# Designing a Minibinder Against a Helix-Turn-Helix Domain

A tryptophan stands at the center of the chosen site on this target, a helix-turn-helix domain-containing protein from *Dickeya*. Around that broad aromatic surface lie several arginines and lysines, a glutamine, and a strip of small or greasy residues. A binder must therefore satisfy aromatic, charged and nonpolar neighbors at once. The structures and every rise, fall or tie in binding described below were computed, not measured.

Target sequence: MKFHDDIVMDLKKWIASNLSEKIVIDVISERSGYSKWYVQRLFRKVTGITLATYVRQQRLSKASCELINTNHTIAYIALQNGFADQQTFHRVFARYYKQAPSKWRKNQSAGRG

Starting minibinder, 63 residues: MKEEYAGFTLEEVAELRAIWLKVHNASYAYLKEKGADSETEGDVSDVLMEINDILDAMEELAR

Backbone model:
């Protein structure tokens, strides 16, 4: 039987490799083989943050890099990072980074030589 | 350790957790039925897990 840290590490790796997919508690529970309650409790105890917060942070981090490093549309980036639509992505991104995605791209790209 | 969570027996905490677990599971089932996005589920999940932390603390103090 896997130790608690190994279970959480495997889950973090799977999340990081599947950010474009639907990641909801039903999927997490089925993949881990643990109840919805147990897997969430375990993740929070080991990492200090919830599964939901971890997924959100991973998606936003990846999207912030894509805004700077690619010419993909904001709508494309939102969907590639598992957000239901651009409006949701805009709201969540702006809350986290304190800037709209378009402004983030413009501000960070201003230094292009 | 939160002292205000003291004074419950293990049986009382188990009863409260059973009620909470019903709410927890029903919340996800309802959100799925209504087609809620992952951000909405995540917000609900965060609140439910905050309540679970309180239940865990009550259980620890009851032992």
């Amino acid at each position: 039987m896997k130790f608690h840290d190994d279970i959480v590490m495997d889950l973090k790796k799977w999340i990081a490799s599947n950010l474009s997919e639907k990641i909801v508690i039903d999927v997490i529970s089925e993949r881990s083989g643990y109840s919805k309650w147990y897997v969430q409790r375990l993740f929070r105890k080991v990492t200090g943050i919830t599964l939901a917060t971890y997924v959100r942070q991973q998606r936003l981090s990846k999207a912030s890099c894509e805004l700077i490093n690619t010419n993909h549309t904001i709508a494309y980036i939102a969907l590639q990072n598992g957000f239901a639509d651009q409006q949701t992505f805009h709201r969540v991104f702006a809350r986290y980074y304190k800037q709209a995605p378009s402004k983030w791209r413009k501000n960070q790209s201003a230094g292009r030589g | 350790m939160k002292e205000e969570y003291a004074g419950f027996t293990l049986e009382e905490v188990a009863e409260l957790r059973a009620i909470w677990l019903k709410v927890h599971n029903a919340s996800y089932a309802y959100l799925k039925e209504k087609g809620a996005d992952s951000e909405t589920e995540g917000d609900v999940s965060d609140v439910l897990m905050e309540i679970n932390d309180i239940l865990d603390a009550m259980e620890e103090l009851a032992r």

The tryptophan is the target's Trp37. The starting binder met it with Trp20, Leu21 and His24 from its first helix. Its second helix carried acids toward the target's Arg41, Arg44 and Arg56, and Glu41 lay against the target's Val24 and Ile25. This design was the first reference. Each variant was compared with the reference of its moment and replaced it only if predicted to bind better.

## 1. Arg17→Lys + His24→Phe

Both mutations fell in the binder's first helix. Predicted binding by the Arg17→Lys + His24→Phe variant trailed that of the reference, which was kept. Arg17 had sat near the target's Arg41, an unfavorable pairing of like charges that lysine would not relieve. His24 had packed on Lys36 and Trp37 and hydrogen-bonded to Gln40. The variant's own interface was not modelled reliably, but phenylalanine cannot form a side-chain hydrogen bond, which may have contributed.

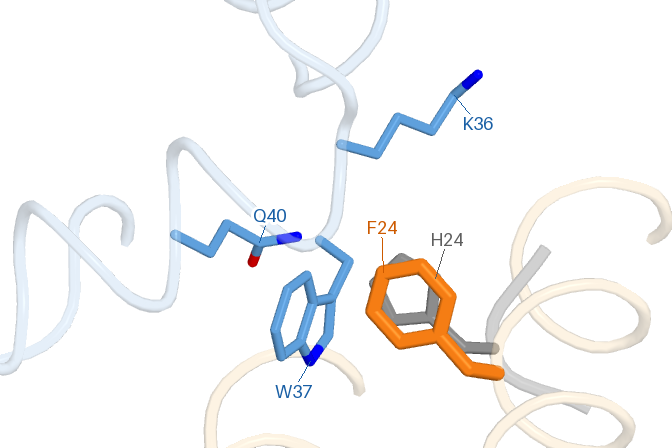
His24→Phe near the target's Lys36, Trp37 and Gln40, with the old side chain in gray, the new one in orange and the target's residues in blue. Throughout, dashed lines are the polar contacts of just the one model drawn; the text follows the consensus of the predictions, so the two can differ.

## 2. Glu41→Gln + Asp46→Gln

These mutations neutralized two acids in the second helix. The variant was expected to show weaker binding than the reference, so the reference stood. Glu41 had packed on the target's Val24 and Ile25 and hydrogen-bonded to the backbone of Ile25, while Asp46 had hydrogen-bonded to Thr50. The new contacts could not be placed with confidence. Losing two negative charges beside a positively charged site is a plausible cause, though the pair cannot be separated.

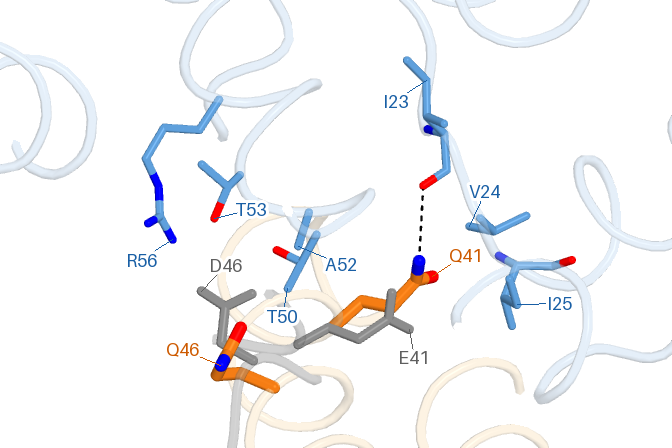
Glu41→Gln and Asp46→Gln near the target's Ile23, Val24, Ile25, Thr50, Ala52, Thr53 and Arg56.

## 3. Arg17→Glu + Tyr28→Phe

Both mutations lay in the first helix. With them in place, the reference remained the better predicted binder of the target and was retained. Tyr28 had packed on the target's Ile25 and Lys36 and hydrogen-bonded to Gln40. Phenylalanine keeps the ring but loses the hydroxyl, and with it any such bond. That may have outweighed the seemingly favorable placement of Glu17 near Arg41, but no dependable model of the variant's contacts was available to check.

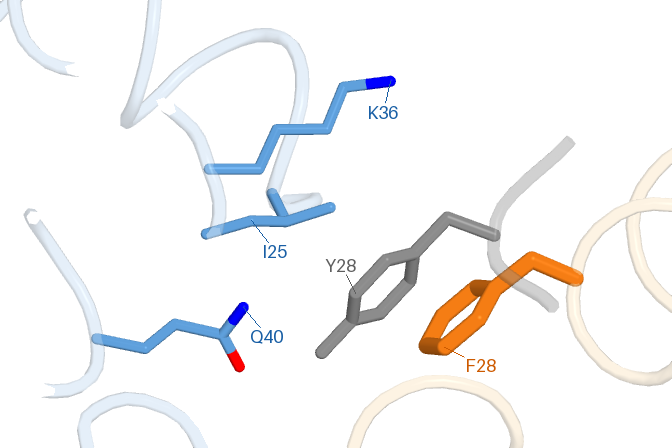
Tyr28→Phe near the target's Ile25, Lys36 and Gln40.

## 4. Gly42→Phe

This single mutation was in the second helix. Once it was introduced, the predicted verdict for binding was improvement, and the variant became the new reference. Gly42 had made only marginal contact with the target's Ala52 and Arg56; Phe42 packed on Ala52, Val55 and Arg56. Elsewhere, the backbone of Ala36 gained a hydrogen bond to Lys22, and Ser38 gained one to the backbone of Ile23, while the hydrogen bonds from Asp46 to Thr50 and from Asn52 to Trp37 disappeared. A large nonpolar ring where there had been no side chain probably explains the gain.

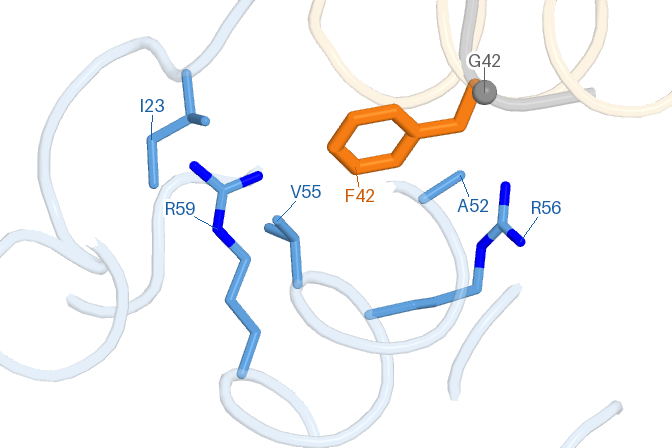
Gly42→Phe near the target's Ile23, Ala52, Val55, Arg56 and Arg59.

## 5. Asp46→Lys + Asp53→Pro

Two second-helix acids were replaced here. Predicted binding by the variant trailed that of the reference by a wide margin, and the mutations were dropped. In the reference, Asp46 formed a salt bridge with the target's Arg56, and Asp53 formed one with Arg44. Neither replacement can do so: lysine carries the same charge as arginine, and proline carries none. The variant's interface itself was too uncertain to interpret.

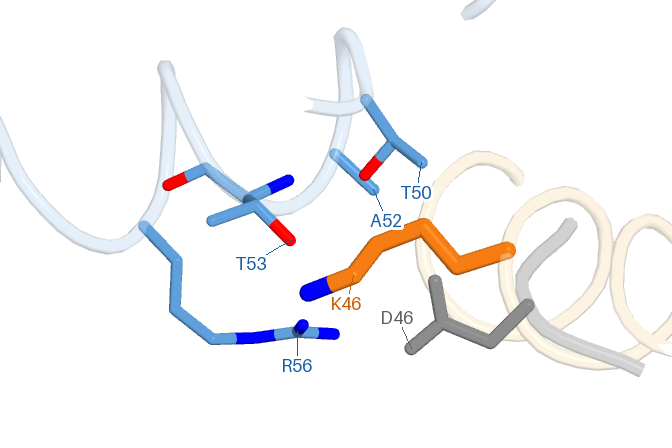
Asp46→Lys, laid onto the earlier design's pose, near the target's Thr50, Ala52, Thr53 and Arg56.

## 6. Glu41→Asp + Asn52→Gly

Both mutations shortened side chains in the second helix. The variant was expected to show stronger binding than the reference, whose place it took. Asp41 kept the hydrogen bond to the backbone of the target's Ile25 and the packing on Val24, but gave up packing on Ile25. Gly52 lost the contact Asn52 had made with Trp37. In return, Phe42 reached Ile23, Ser45 packed on Ile25, and the backbone of Gly35 hydrogen-bonded to Lys22. These gains elsewhere may account for the result, but neither mutation can claim it alone.

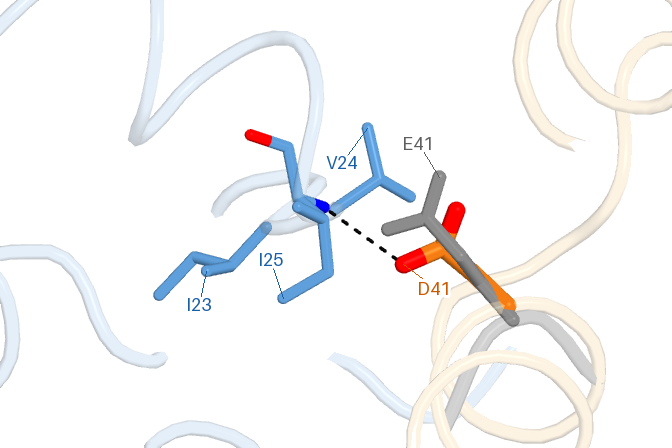
Glu41→Asp near the target's Ile23, Val24 and Ile25.

## 7. Val47→Ala + Met49→Leu

These were two nonpolar exchanges in the second helix. With both in place, the reference was outperformed as a predicted binder, and the variant succeeded it. Position 47 had no lasting contact with the target before or after. Met49 had packed on the target's Gln40 and Arg44; Leu49 packed on Trp37, Arg44 and Thr50, while His24 lost its packing on Lys36. Nonpolar contact with Trp37 may have helped, although the contribution of Ala47 was not isolated.

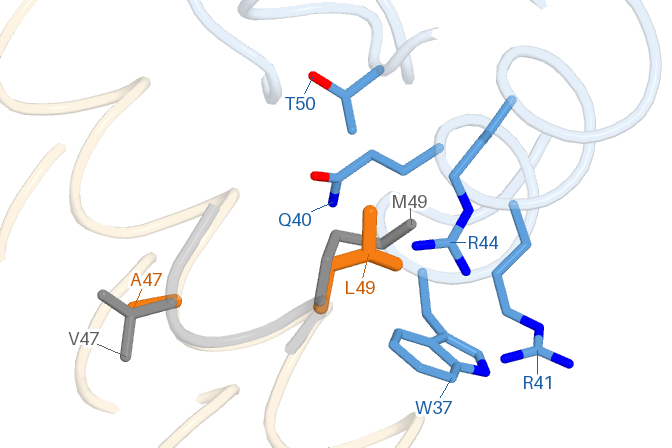
Val47→Ala and Met49→Leu near the target's Trp37, Gln40, Arg41, Arg44 and Thr50.

## 8. Ser45→Gly + Asp46→Ala

Two neighboring side chains in the second helix were cut back. Once they were introduced, the predicted verdict for binding was impairment, and the reference held. Ser45 had packed on the target's Ile25, and Asp46 had both packed on and hydrogen-bonded to Thr50; their replacements left almost nothing in place of these contacts. The salt bridge from Asp43 to Arg56 also vanished, as did packing by Glu39 on Phe83 and by Phe42 on Arg56. The smaller side chains probably had too little to offer.

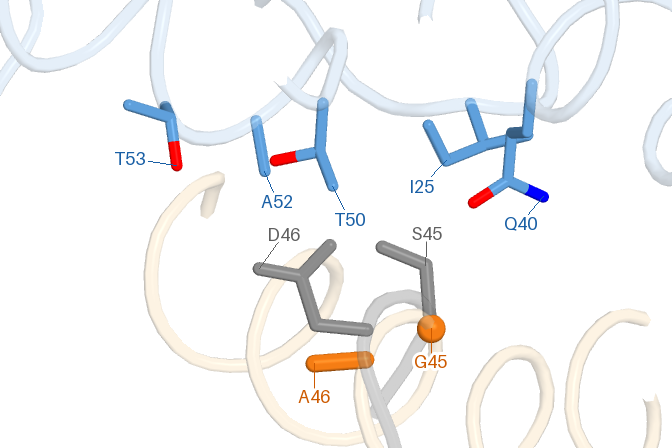
Ser45→Gly and Asp46→Ala near the target's Ile25, Gln40, Thr50, Ala52 and Thr53.

## 9. Lys32→Leu + Leu49→His + Asp53→Glu

The first mutation was in helix 1, the others in helix 2. Predicted binding by the variant fell far short of that of the reference, which was kept. Lys32 had paired with the target's Asp26, Leu49 had packed on Trp37, Arg44 and Thr50, and Asp53 had bridged to Arg41 and Arg44. No trustworthy new contacts emerged. Leucine cannot form a salt bridge with Asp26, one possible cause among three entangled changes.

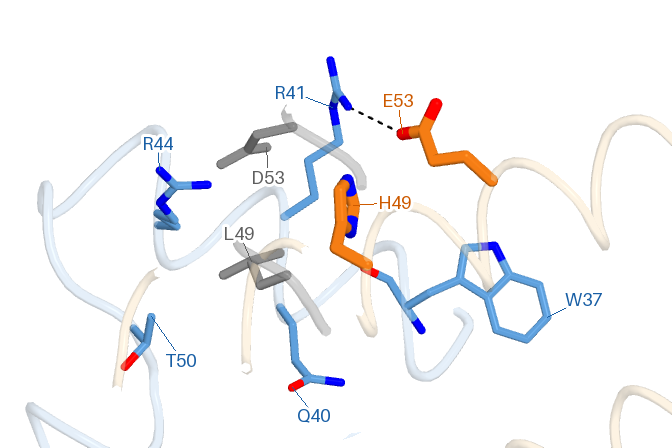
Leu49→His and Asp53→Glu near the target's Trp37, Gln40, Arg41, Arg44 and Thr50.

## 10. Ser38→Ala + Asp41→Glu

Both mutations were in the second helix, the latter restoring the starting residue. The variant was expected to show much weaker binding than the reference, so neither mutation was carried forward. Ser38 had hydrogen-bonded to the target's Arg59 and to the backbone of Ile23; Ala38 had no polar group to do either. Glu41 kept the earlier contacts and added packing on Ile25, yet Gly35, Phe42 and Ser45 lost contacts with Lys22, Ile23 and Ile25 respectively. The missing serine hydroxyl is a likely contributor.

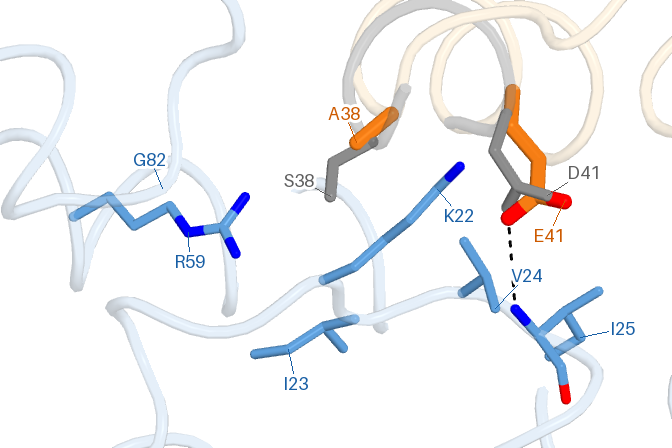
Ser38→Ala and Asp41→Glu near the target's Lys22, Ile23, Val24, Ile25, Arg59 and Gly82.

## 11. Glu39→Tyr + Phe42→Tyr + Asp46→Ala

Three second-helix positions changed together. With these mutations, the reference remained by far the better predicted binder and kept its place. Glu39 had formed a salt bridge with the target's Arg56 and packed on Phe83, Thr88 and Val92. Phe42 had packed on Ile23, Ala52, Val55 and Arg56, and Asp46 had held Thr50. The variant's contacts could not be resolved, but the removal of two acids near Arg56 may have been costly.

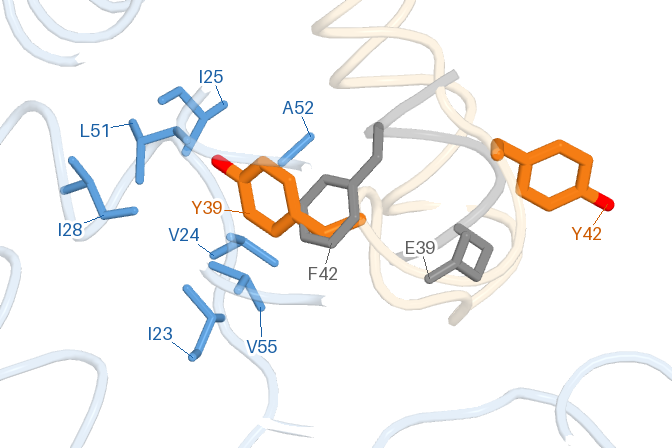
Glu39→Tyr and Phe42→Tyr near the target's Ile23, Val24, Ile25, Ile28, Leu51, Ala52 and Val55.

## 12. Lys32→Asp + Asp37→Asn

One mutation was in the first helix, the other in the loop between the helices. Once they were introduced, the predicted verdict for binding was severe impairment, and the reference stayed. Lys32 had formed a salt bridge with the target's Asp26, while Asp37 had packed on Ala84. Although the new interface was not clearly defined, Asp32 would set a negative charge against another, a probable source of harm.

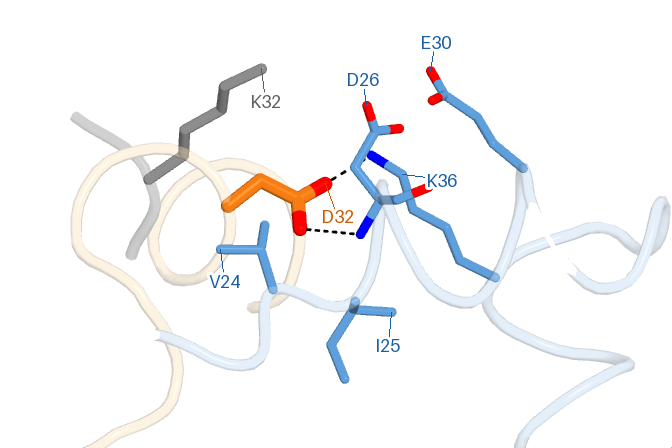
Lys32→Asp near the target's Val24, Ile25, Asp26, Glu30 and Lys36.

## 13. Phe42→Tyr + Asp56→Glu

Both mutations were conservative and lay in the second helix. Predicted binding by the variant trailed that of the reference, which was retained. Tyr42 kept all of Phe42's packing and added hydrogen bonds to the target's Arg59 and the backbone of Ile23. Glu56 preserved the salt bridge with Arg41, though Asp53 lost its own. The contacts do not readily explain the decline; burying a polar hydroxyl may have carried a cost.

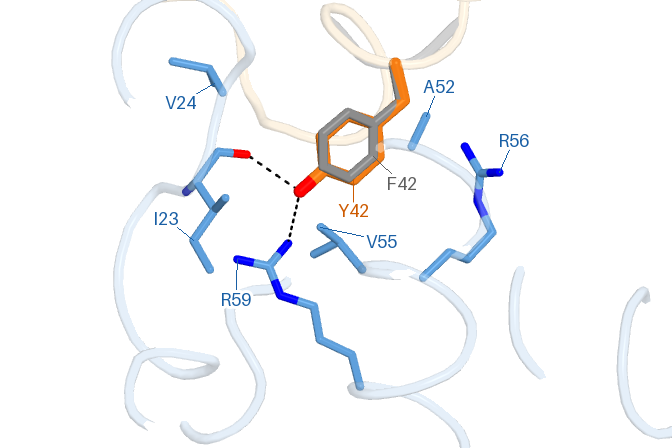
Phe42→Tyr near the target's Ile23, Val24, Ala52, Val55, Arg56 and Arg59.

## 14. Phe42→Ala

This mutation tested position 42 alone. The variant was expected to show far weaker binding than the reference, which remained in place. Phe42 had packed on the target's Ile23, Ala52, Val55 and Arg56, whereas Ala42 touched only Ala52. Ser45 also lost its packing on Ile25. The loss of a large nonpolar surface is the likely reason.

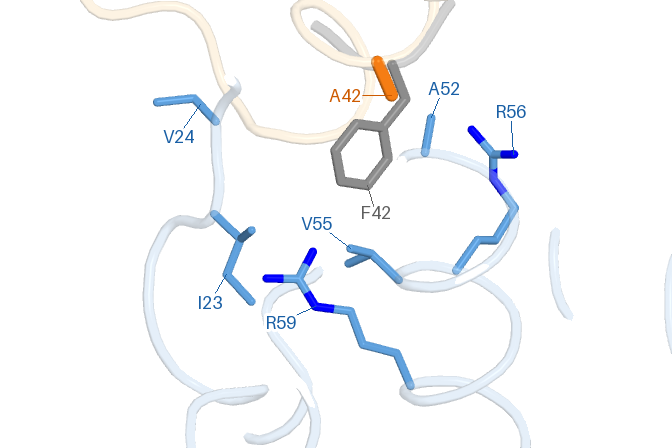
Phe42→Ala near the target's Ile23, Val24, Ala52, Val55, Arg56 and Arg59.

## 15. Phe42→Tyr + Asp43→Asn + Ser45→Asn

All three mutations were in the second helix. With them in place, the reference was still much the better predicted binder and was not replaced. Tyr42 again kept the packing and gained hydrogen bonds to Arg59 and the backbone of Ile23, and Asn45 packed on both Ile25 and Gln40. Asn43, however, lost the salt bridge Asp43 had made with the target's Arg56. That lost charge pairing may have mattered, but the three effects were not separated.

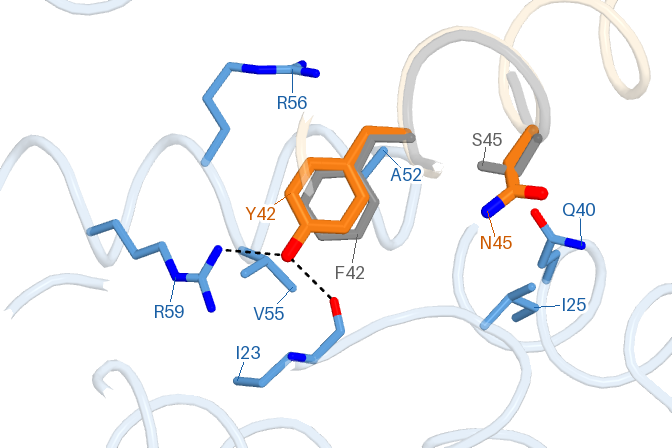
Phe42→Tyr and Ser45→Asn near the target's Ile23, Ile25, Gln40, Ala52, Val55, Arg56 and Arg59.

## 16. Trp20→Tyr + Leu21→Phe + His24→Tyr

Three first-helix residues facing the Trp37 region changed together. Once they were introduced, the predicted verdict for binding was improvement, and the variant became the reference. Tyr20 lost Trp20's packing on Trp37, but Phe21 took up packing there. Tyr24 packed on Trp37 and hydrogen-bonded to its backbone and to Gln40, where His24 had barely made contact. The salt bridge from Lys32 to Asp26 was lost, as was Leu49's packing on Trp37. Aromatic side chains suit an aromatic partner, so the rearrangement as a whole may explain the gain.

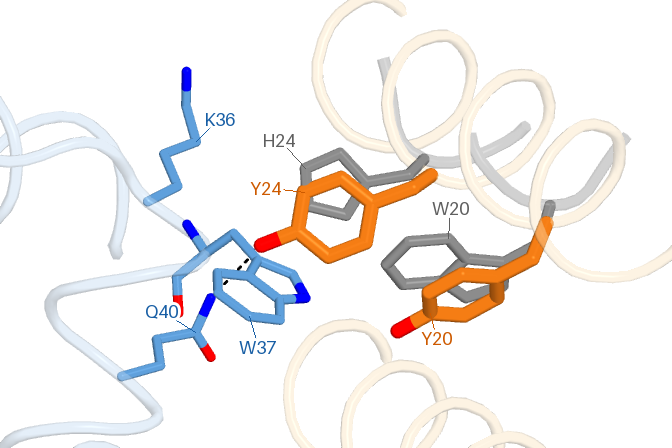
Trp20→Tyr and His24→Tyr near the target's Lys36, Trp37 and Gln40.

## 17. Asp46→His

This second-helix mutation was made alone. Predicted binding by the variant trailed that of the reference, which was kept. Asp46 had packed on and hydrogen-bonded to the target's Thr50. His46 kept both interactions, added a hydrogen bond to Thr53 and packed on Ala52; Lys32 even regained its salt bridge with Asp26. Only Leu49's packing on Gln40 was lost. The contacts therefore do not account for the decline, though losing a negative charge near Arg56 may have counted.

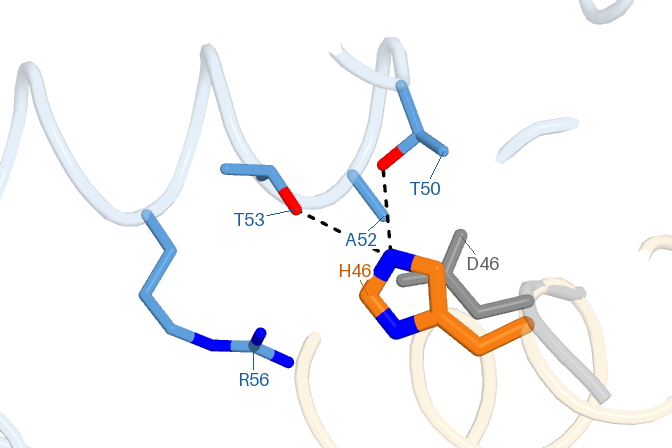
Asp46→His near the target's Thr50, Ala52, Thr53 and Arg56.

## The final design

The best design was the variant that combined Tyr20, Phe21 and Tyr24 with the earlier Asp41, Phe42, Ala47, Leu49 and Gly52. It was predicted to bind far better than the starting minibinder, through a confidently modelled interface.

Final sequence: MKEEYAGFTLEEVAELRAIYFKVYNASYAYLKEKGADSETDFDVSDALLEIGDILDAMEELAR

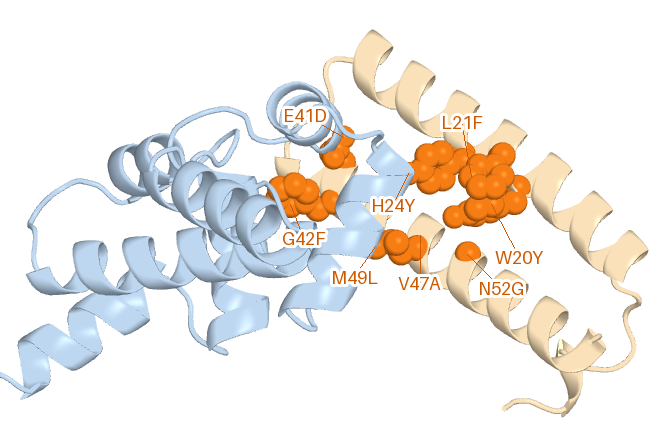
The whole final complex, with the target in pale blue, the binder in pale orange and the side chains that differ from the start as orange spheres.

## What this target wants from a binder

The predictions favor an aromatic first helix against the target's Trp37. Phe21 and Tyr24 make that contact, and Tyr24 and Tyr28 also hydrogen-bond to Gln40. Phenylalanine at 24 or 28 fared worse, though always alongside a change at 17.

The clearest lesson concerns position 42, which favors a large nonpolar ring against Ile23, Ala52 and Val55. Glycine and alanine were each worse in direct comparisons. Tyrosine appeared only in losing combinations, so its own effect remains uncertain.

The second helix should keep its acids facing the target's arginines: Glu39 and Asp43 toward Arg56, Asp53 toward Arg44, and Asp56 toward Arg41. Asp46 deserves particular care, since glutamine, lysine, alanine and histidine all fared worse there, histidine even on its own. Evidence for the other acids comes from combined mutations.

Ser38 and Asp41 appear useful for hydrogen bonds to the backbones of Ile23 and Ile25, and a nonpolar leucine is favored at 49, again with the doubt that combinations bring. Leucine and aspartate at 32 both accompanied large losses, so lysine seems the safer choice, although its salt bridge is absent from the final model. The predictions advise against shrinking position 42, placing positive charge near the arginines, or trading acids for neutral residues merely because the new side chain makes more contacts.